The chemical problem at this site is one of mixed character. Aromatic and aliphatic side chains, spread over helices, strands and loops, lie beside acids, amides and lysines. A binder has to cover the greasy surface without stranding polar groups that would otherwise be paired with water. The target is an iron complex transport system ATP-binding protein, and the binder is a helical minibinder of 63 residues.

Target sequence: MIEMISIHNLYVNFGNRSILKNIELNIYRGKFYGLIGPNGSGKTTLLKTIAKLLPYQQGSIEITEKKQKSFNQKELAKTLSYVPQDTNIDFDFQVKDIVAMGRHAHQHYLNRNQSNEEIIRKAMIETDTYRFYEHSILNLSGGQRQLVFIAKALAQDTPIILLDEPISALDIYYQLRILKLLQQLSKQGKTVVIVLHDLNLAARFCEKLILLKDGAVEVAGNCNAVLTQKTLKNTYQIDASVREDEIIDSLYITPL

Starting binder: MSKLEIMFDFMEEMEDVDFDDDELIERLVDALKDDNDDDDDESEEELVEFARYFIKLYKMFRL

Modelled complex:
Amino acid sequence: MIEMISIHNLYVNFGNRSILKNIELNIYRGKFYGLIGPNGSGKTTLLKTIAKLLPYQQGSIEITEKKQKSFNQKELAKTLSYVPQDTNIDFDFQVKDIVAMGRHAHQHYLNRNQSNEEIIRKAMIETDTYRFYEHSILNLSGGQRQLVFIAKALAQDTPIILLDEPISALDIYYQLRILKLLQQLSKQGKTVVIVLHDLNLAARFCEKLILLKDGAVEVAGNCNAVLTQKTLKNTYQIDASVREDEIIDSLYITPL
Amino acid sequence: MSKLEIMFDFMEEMEDVDFDDDELIERLVDALKDDNDDDDDESEEELVEFARYFIKLYKMFRL
């Protein structure tokens, strides 16, 4: 079993505020992880810190068995992709050019070849964004922009994919389409970590869950170990029914 | 090649030099002036705002 991301004694502060507190976590190759927890539990901070977008104050992070601090930007962009929560862009860029930026790290001399064009096209078709190929990003809805950023990450073709609330603005059709796509990618060997608010989507699509509370890992593991009446009470302060749903072959949570 | 990709290459070259955002803005503005024949005070302020946005975009797209 290969550790794609390994975190030891991680502390992250923002000014005087302690945001992540002694994180211990291993993320294994080819698994689809859901990162869940209440607002303010540190989910975005954890993802950004793994992606080297935020500094940390104590501990260590290894990515593909290599120290995170040893990656230069190009090496990191070939190793992991990051879909941010905030996808606002205020400049008139064509969608095709945004998706094409996923290929940037794979090129030396601004060359494009047929392989890059096919990768870009496939990513846009999988996300249903090809119809916007030459459209301005300024003319897209928030949900359409989410799909474009997902397409860019797919075009990047990295072994690790980190996504921060990538489906929040999507209707249920696109939510299911994207989650099924990510699940297929993990079955093909990609390691996926997705921040989700919907516990039932997390239970249904994610192979493993990581539950954060107050900047710490409350519990991590299979859905059965993480989503229980006790953990939901402790972390979300709700009473809930947790049952097996045979139609979707997953746990189903009914807040009471 | 798209203009966005060319500007990404420029920013990647600058990343190995530990510039702060203000230095990156200045250098990017200088590069953008080479593409623009109209060079006045209002144009420079617009280039600075564009450069600030582009640095944000680079941070969004570099991963």

All structures and binding effects here are model predictions, and experiments might show something different.

At the start, the binder's first helix lays L4 and F8 against target M101, while D9 and E12 hydrogen-bond to target H104. The third helix brings F50, Y53, L57, M60 and F61 to a largely hydrophobic surface that includes target I89, F91, F93 and F149. The chain ends in a short loop, R62 and L63. Each variant is built on the incumbent, the best design so far, and compared with it.

## Variant 1: R62->N

R62->N leaves predicted affinity about where it was. In the binder's terminal loop, arginine and asparagine both rest against target Q73 and hydrogen-bond to it through their backbone, which suggests that the long, charged side chain is dispensable. Elsewhere, binder E12 loses its packing with target H104, and binder F61 with target I89. The starting design remains the incumbent.

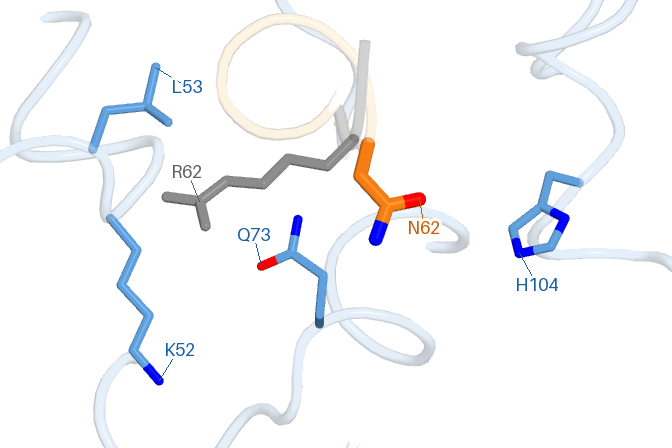
R62->N near target K52, L53, Q73 and H104, with the old side chain in gray, the new one in orange and target residues in blue. Each close-up shows one of several predicted models, with close polar atoms joined by dashes; the description keeps to bonds found in a majority of the models.

## Variant 2: E5->K/E15->L/L57->M

Together, E5->K/E15->L/L57->M make no appreciable difference to the modelled interface. In the first helix, K5 only grazes target H104, as the glutamate did, and L15 takes over the contact with target Q73. In the third, M57 keeps target F93 but gives up I89, while binder R62 gains a hydrogen bond to the backbone of target K52. Small gains and losses may cancel. None of these mutations is kept.

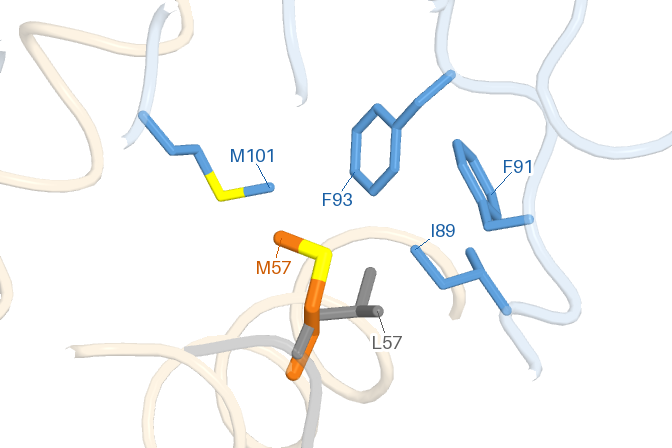
L57->M with target I89, F91, F93 and M101.

## Variant 3: F8->Q

With F8->Q, predicted affinity rises. The phenylalanine in the first helix lay against target M101 and H104, whereas the glutamine only brushes H104. Other binder residues make new contacts: M7 with target M101, M11 with H104 and K3 with F91. Meanwhile L4 leaves M101 and E12 leaves H104. One reading is that removing the rigid ring lets the helix settle differently, since the glutamine's own contacts do not explain the gain. This variant becomes the incumbent.

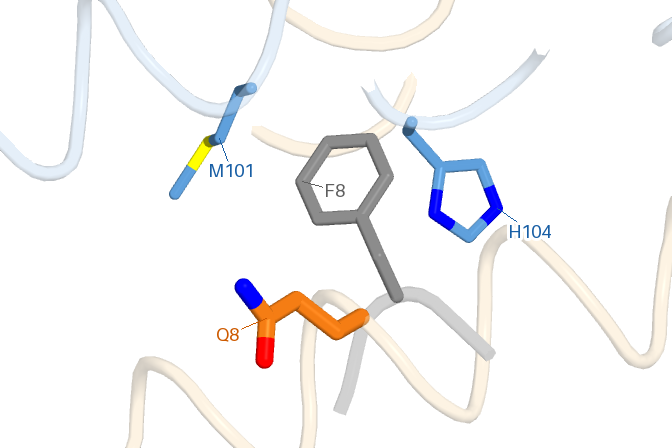
F8->Q beside target M101 and H104.

## Variant 4: L57->M

On its own, L57->M is expected to hurt. The incumbent's leucine sits in the third helix against target I89 and F91, and the methionine variant cannot be placed with confidence. A compact, branched side chain may suit this surface better than a flexible one. However, the same mutation was tolerated in variant 2, with F8 and other mutations present, so any such preference seems to depend on context. L57 stays.

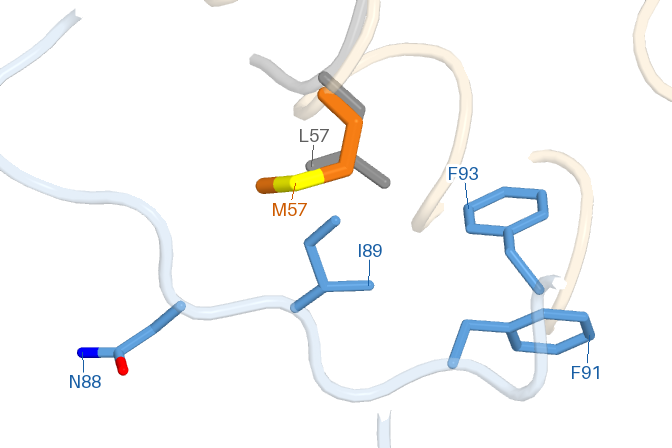
L57->M among target N88, I89, F91 and F93.

## Variant 5: E15->S/M60->S/R62->L

The modelled interface deteriorates sharply under E15->S/M60->S/R62->L. In the incumbent, E15 shares a backbone hydrogen bond with target Q73 and touches K74, M60 covers target P84 and F149, and R62 leans on Q73. The variant has no reliable pose to compare. Shrinking M60 to serine could leave hydrophobic surface uncovered, but the loss cannot be assigned to any one mutation. All are discarded.

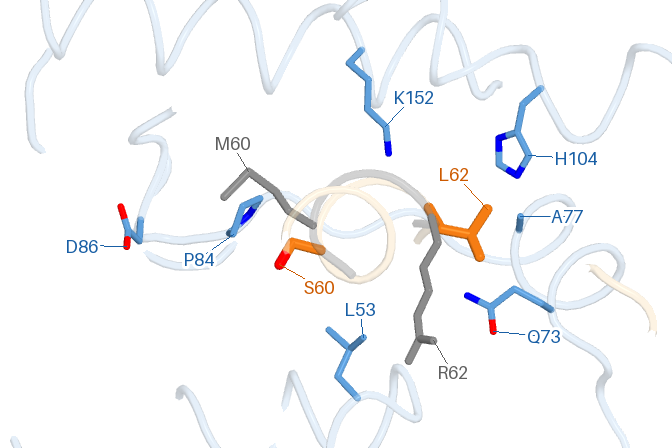
R62->L and M60->S, shown with target residues including Q73, P84, D86 and K152.

## Variant 6: F61->Y

F61->Y is computed to be unfavorable. Near the end of the third helix, the phenylalanine nestles among target I89, F93, I98, M101, F149 and K152. Tyrosine adds only a hydroxyl, yet the prediction no longer settles on a trustworthy pose. Plausibly this mostly nonpolar pocket offers the hydroxyl neither room nor a partner. The incumbent is unchanged.

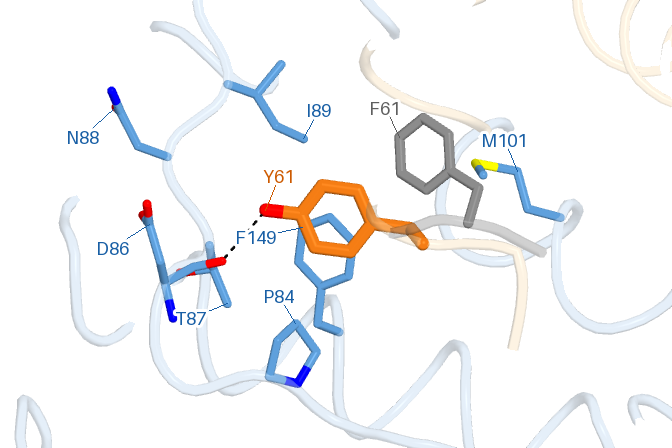
F61->Y with target residues including D86, I89, M101 and F149.

## Variant 7: M14->I

Predicted affinity falls with M14->I. The methionine, in the first helix, makes only glancing contact with target Q73, and the variant's placement is uncertain. So slight a contact does not account for the result, though a beta-branched residue might disturb the binder's own helix. M14 is retained.

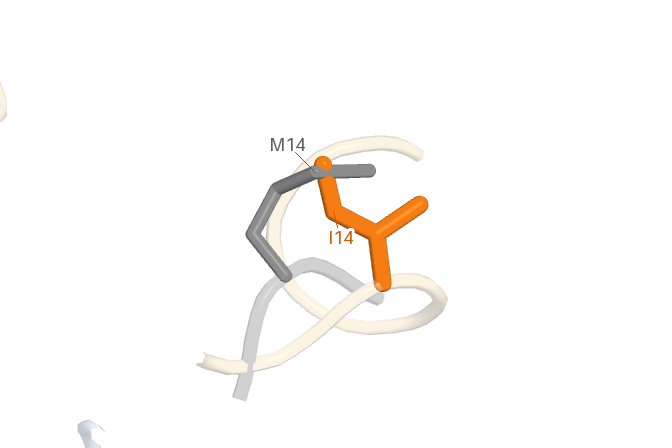
M14->I, with the variant laid onto the earlier design's pose and no target residue close enough to be drawn.

## Variant 8: F61->L

F61->L is computed to be roughly neutral. Leucine no longer reaches target I89, F93 or I98, but it keeps M101, F149 and K152, along with the backbone hydrogen bond to K152. Those may be the contacts that matter most here, and an aromatic ring appears unnecessary. The incumbent keeps F61.

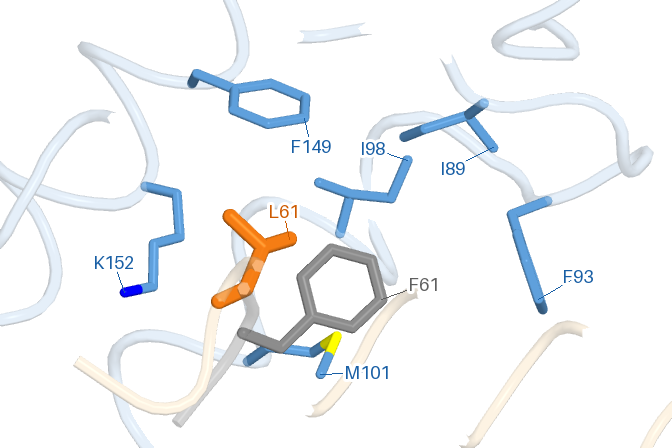
F61->L amid target I89, F93, I98, M101, F149 and K152.

## Variant 9: F61->V

The modelled interface improves with F61->V. Valine gives up and retains the same target partners as leucine did, so these alone cannot explain the difference. The pose shifts, however. Binder Q8 now lies against target M101 and H104, and E12 regains its hydrogen bond to H104, while the contacts that K3, M7 and M11 gained in variant 3 disappear.

A small nonpolar residue may let the whole binder seat more comfortably. That would fit the series, in which tyrosine fares worst, phenylalanine and leucine tie, and valine leads. V61 joins Q8 in the new incumbent.

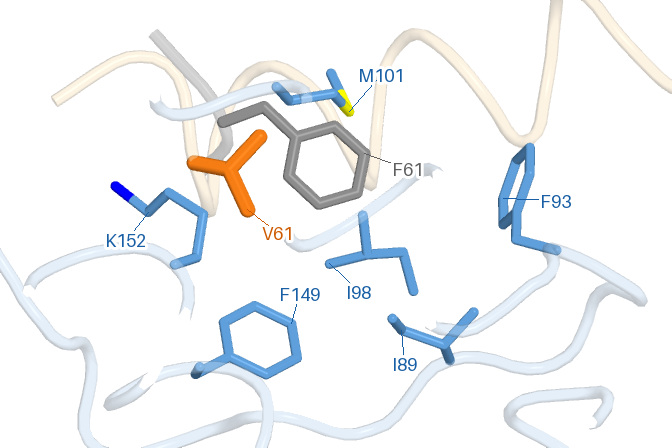
F61->V with target I89, F93, I98, M101, F149 and K152.

## Variant 10: L63->F

L63->F is expected to hurt badly. The binder's last leucine fits among target A51, L53, L76, A77 and L80, and its backbone hydrogen-bonds to Y82, K152 and Q156. Phenylalanine keeps only L76 and the K152 bond, and touches Q73 instead of the rest. Binder R62 also loses a hydrogen bond to Q73, and a new one from Q8 to the backbone of target M101 does not compensate. The ring seems too large or too flat for this aliphatic pocket, displacing the backbone from its partners. The mutation is dropped.

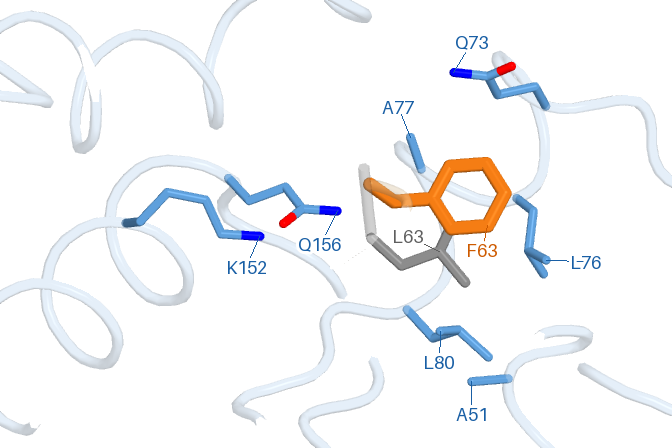
L63->F near target A51, Q73, L76, A77, L80, K152 and Q156.

## Variant 11: E15->D

Predicted affinity holds steady with E15->D. The shorter acid still touches target Q73 from the first helix but loses the hydrogen bond to its backbone, and binder L4 slips off target F93. That hydrogen bond probably contributes little, as is common where water competes. E15 remains.

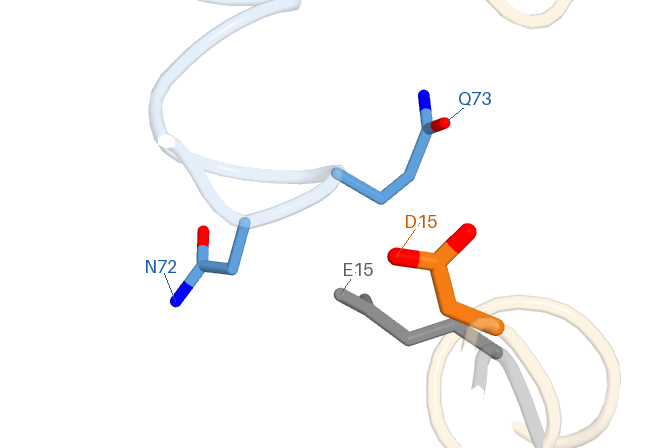
E15->D next to target N72 and Q73.

## Variant 12: L4->Y/A31->L/M60->K

The combination L4->Y/A31->L/M60->K is computed to be favorable. In the first helix, Y4 keeps the leucine's contacts with target F93 and D97 and extends to M101. Position 31, in the second helix, has no persistent target contact before or after. K60 gives up the methionine's packing with target T87 and I89 but stays against F149, adding a salt bridge with D86 and a hydrogen bond to the backbone of N88. Binder E12 also comes to rest on target Q73.

Lysine looks well suited to this border, with a hydrocarbon stem for the aromatic ring and a charged tip for the polar loop. Still, no variant separates the mutations, so the credit is shared. All three pass into the new incumbent.

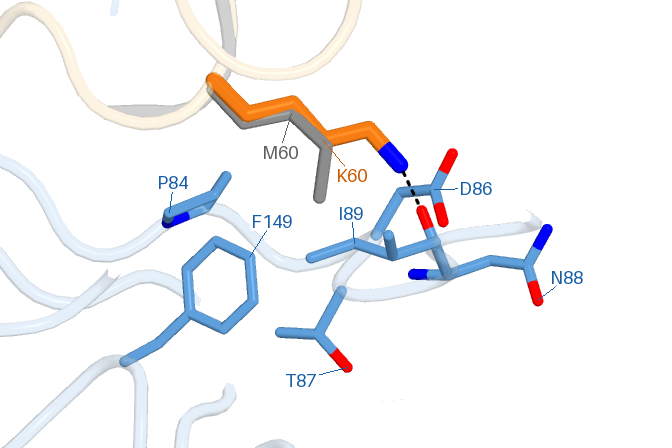
M60->K with target P84, D86, T87, N88, I89 and F149.

## Variant 13: D18->G

D18->G has no clear effect on predicted affinity. Neither residue keeps up any contact with the target from this binder loop. Nearby, binder E15 loses both its packing and its hydrogen bond with target Q73, again suggesting that these are peripheral. D18 stays.

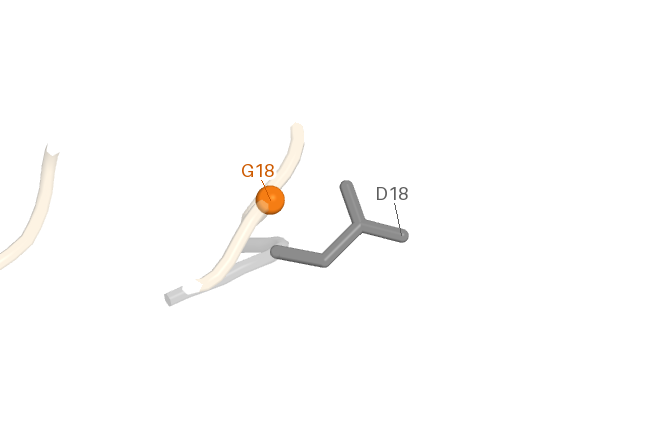
D18->G, with no target residue close enough to be drawn.

## Variant 14: E5->F

The modelled interface is rated much the same after E5->F. The glutamate in the first helix touches target Q107, and the ring spreads over R103 and H104 as well. Binder Q8 gains a hydrogen bond to the backbone of target M101, while E15 loses its bond to Q73. Covering more of this polar edge with a hydrophobic group apparently brings little. The mutation is not adopted.

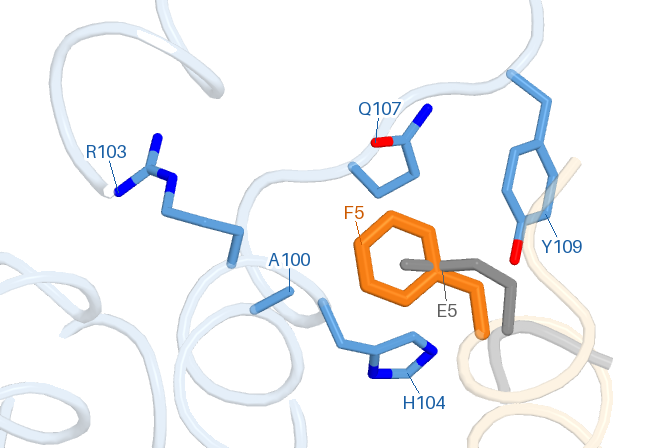
E5->F beside target A100, R103, H104, Q107 and Y109.

## Variant 15: Y53->A

Y53->A is expected neither to help nor to hurt. Alanine in the third helix still meets target F91 and F93, losing the tyrosine's contact with D90, while binder Y4 parts from target M101. A methyl group may be enough where the helix already runs close to these rings. The incumbent stands.

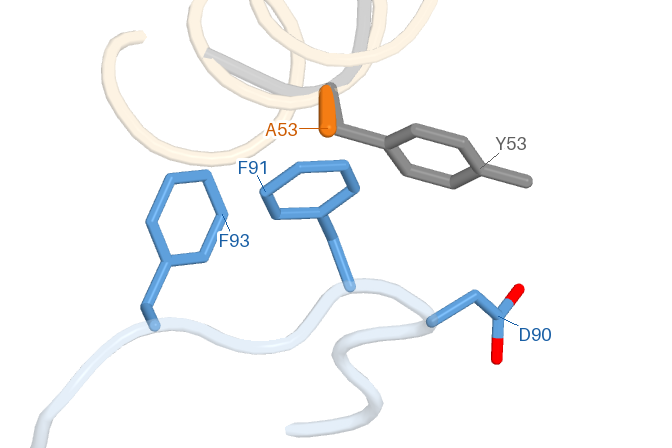
Y53->A against target D90, F91 and F93.

## The resulting design

The best design overall is variant 12, which carries L4->Y/F8->Q/A31->L/M60->K/F61->V. Its interface is predicted with confidence, and it is computed to be far more favorable than the start.

Final binder: MSKYEIMQDFMEEMEDVDFDDDELIERLVDLLKDDNDDDDDESEEELVEFARYFIKLYKKVRL

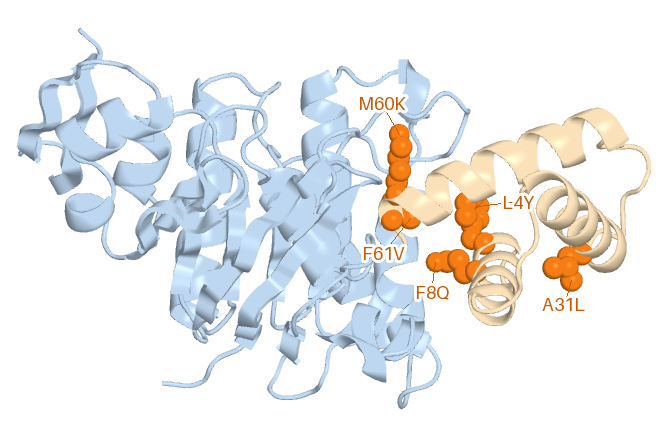
The whole final complex, with the target in pale blue, the binder in pale orange and side chains that differ from the start as orange spheres.

## What the target favors

The predictions favor a binder anchored by its C-terminal end. Leucine at position 63 fills the target's aliphatic pocket around L53, L76 and L80, with its backbone bonded to Y82, K152 and Q156. Position 61 does best with a small nonpolar side chain, valine, against target M101, F149 and K152. Binder F50, F54 and L57 extend the hydrophobic cover across target F91, F93, I98 and M101, with leucine a safer choice than methionine at 57.

Where nonpolar surface meets polar, the predictions favor glutamine over phenylalanine at binder position 8, beside target M101 and H104. Tyrosine at 4 and lysine at 60, the latter paired with target D86, also fit, though they are supported only as a set with L31. Binder positions 5, 15, 18, 53 and 62 each tolerate a substitution without gaining from it.

The changes to avoid are phenylalanine at 63, tyrosine at 61, isoleucine at 14 and the combination E15->S/M60->S/R62->L. In these models, a side chain that lets the binder seat well appears to matter more than one that touches more of the target.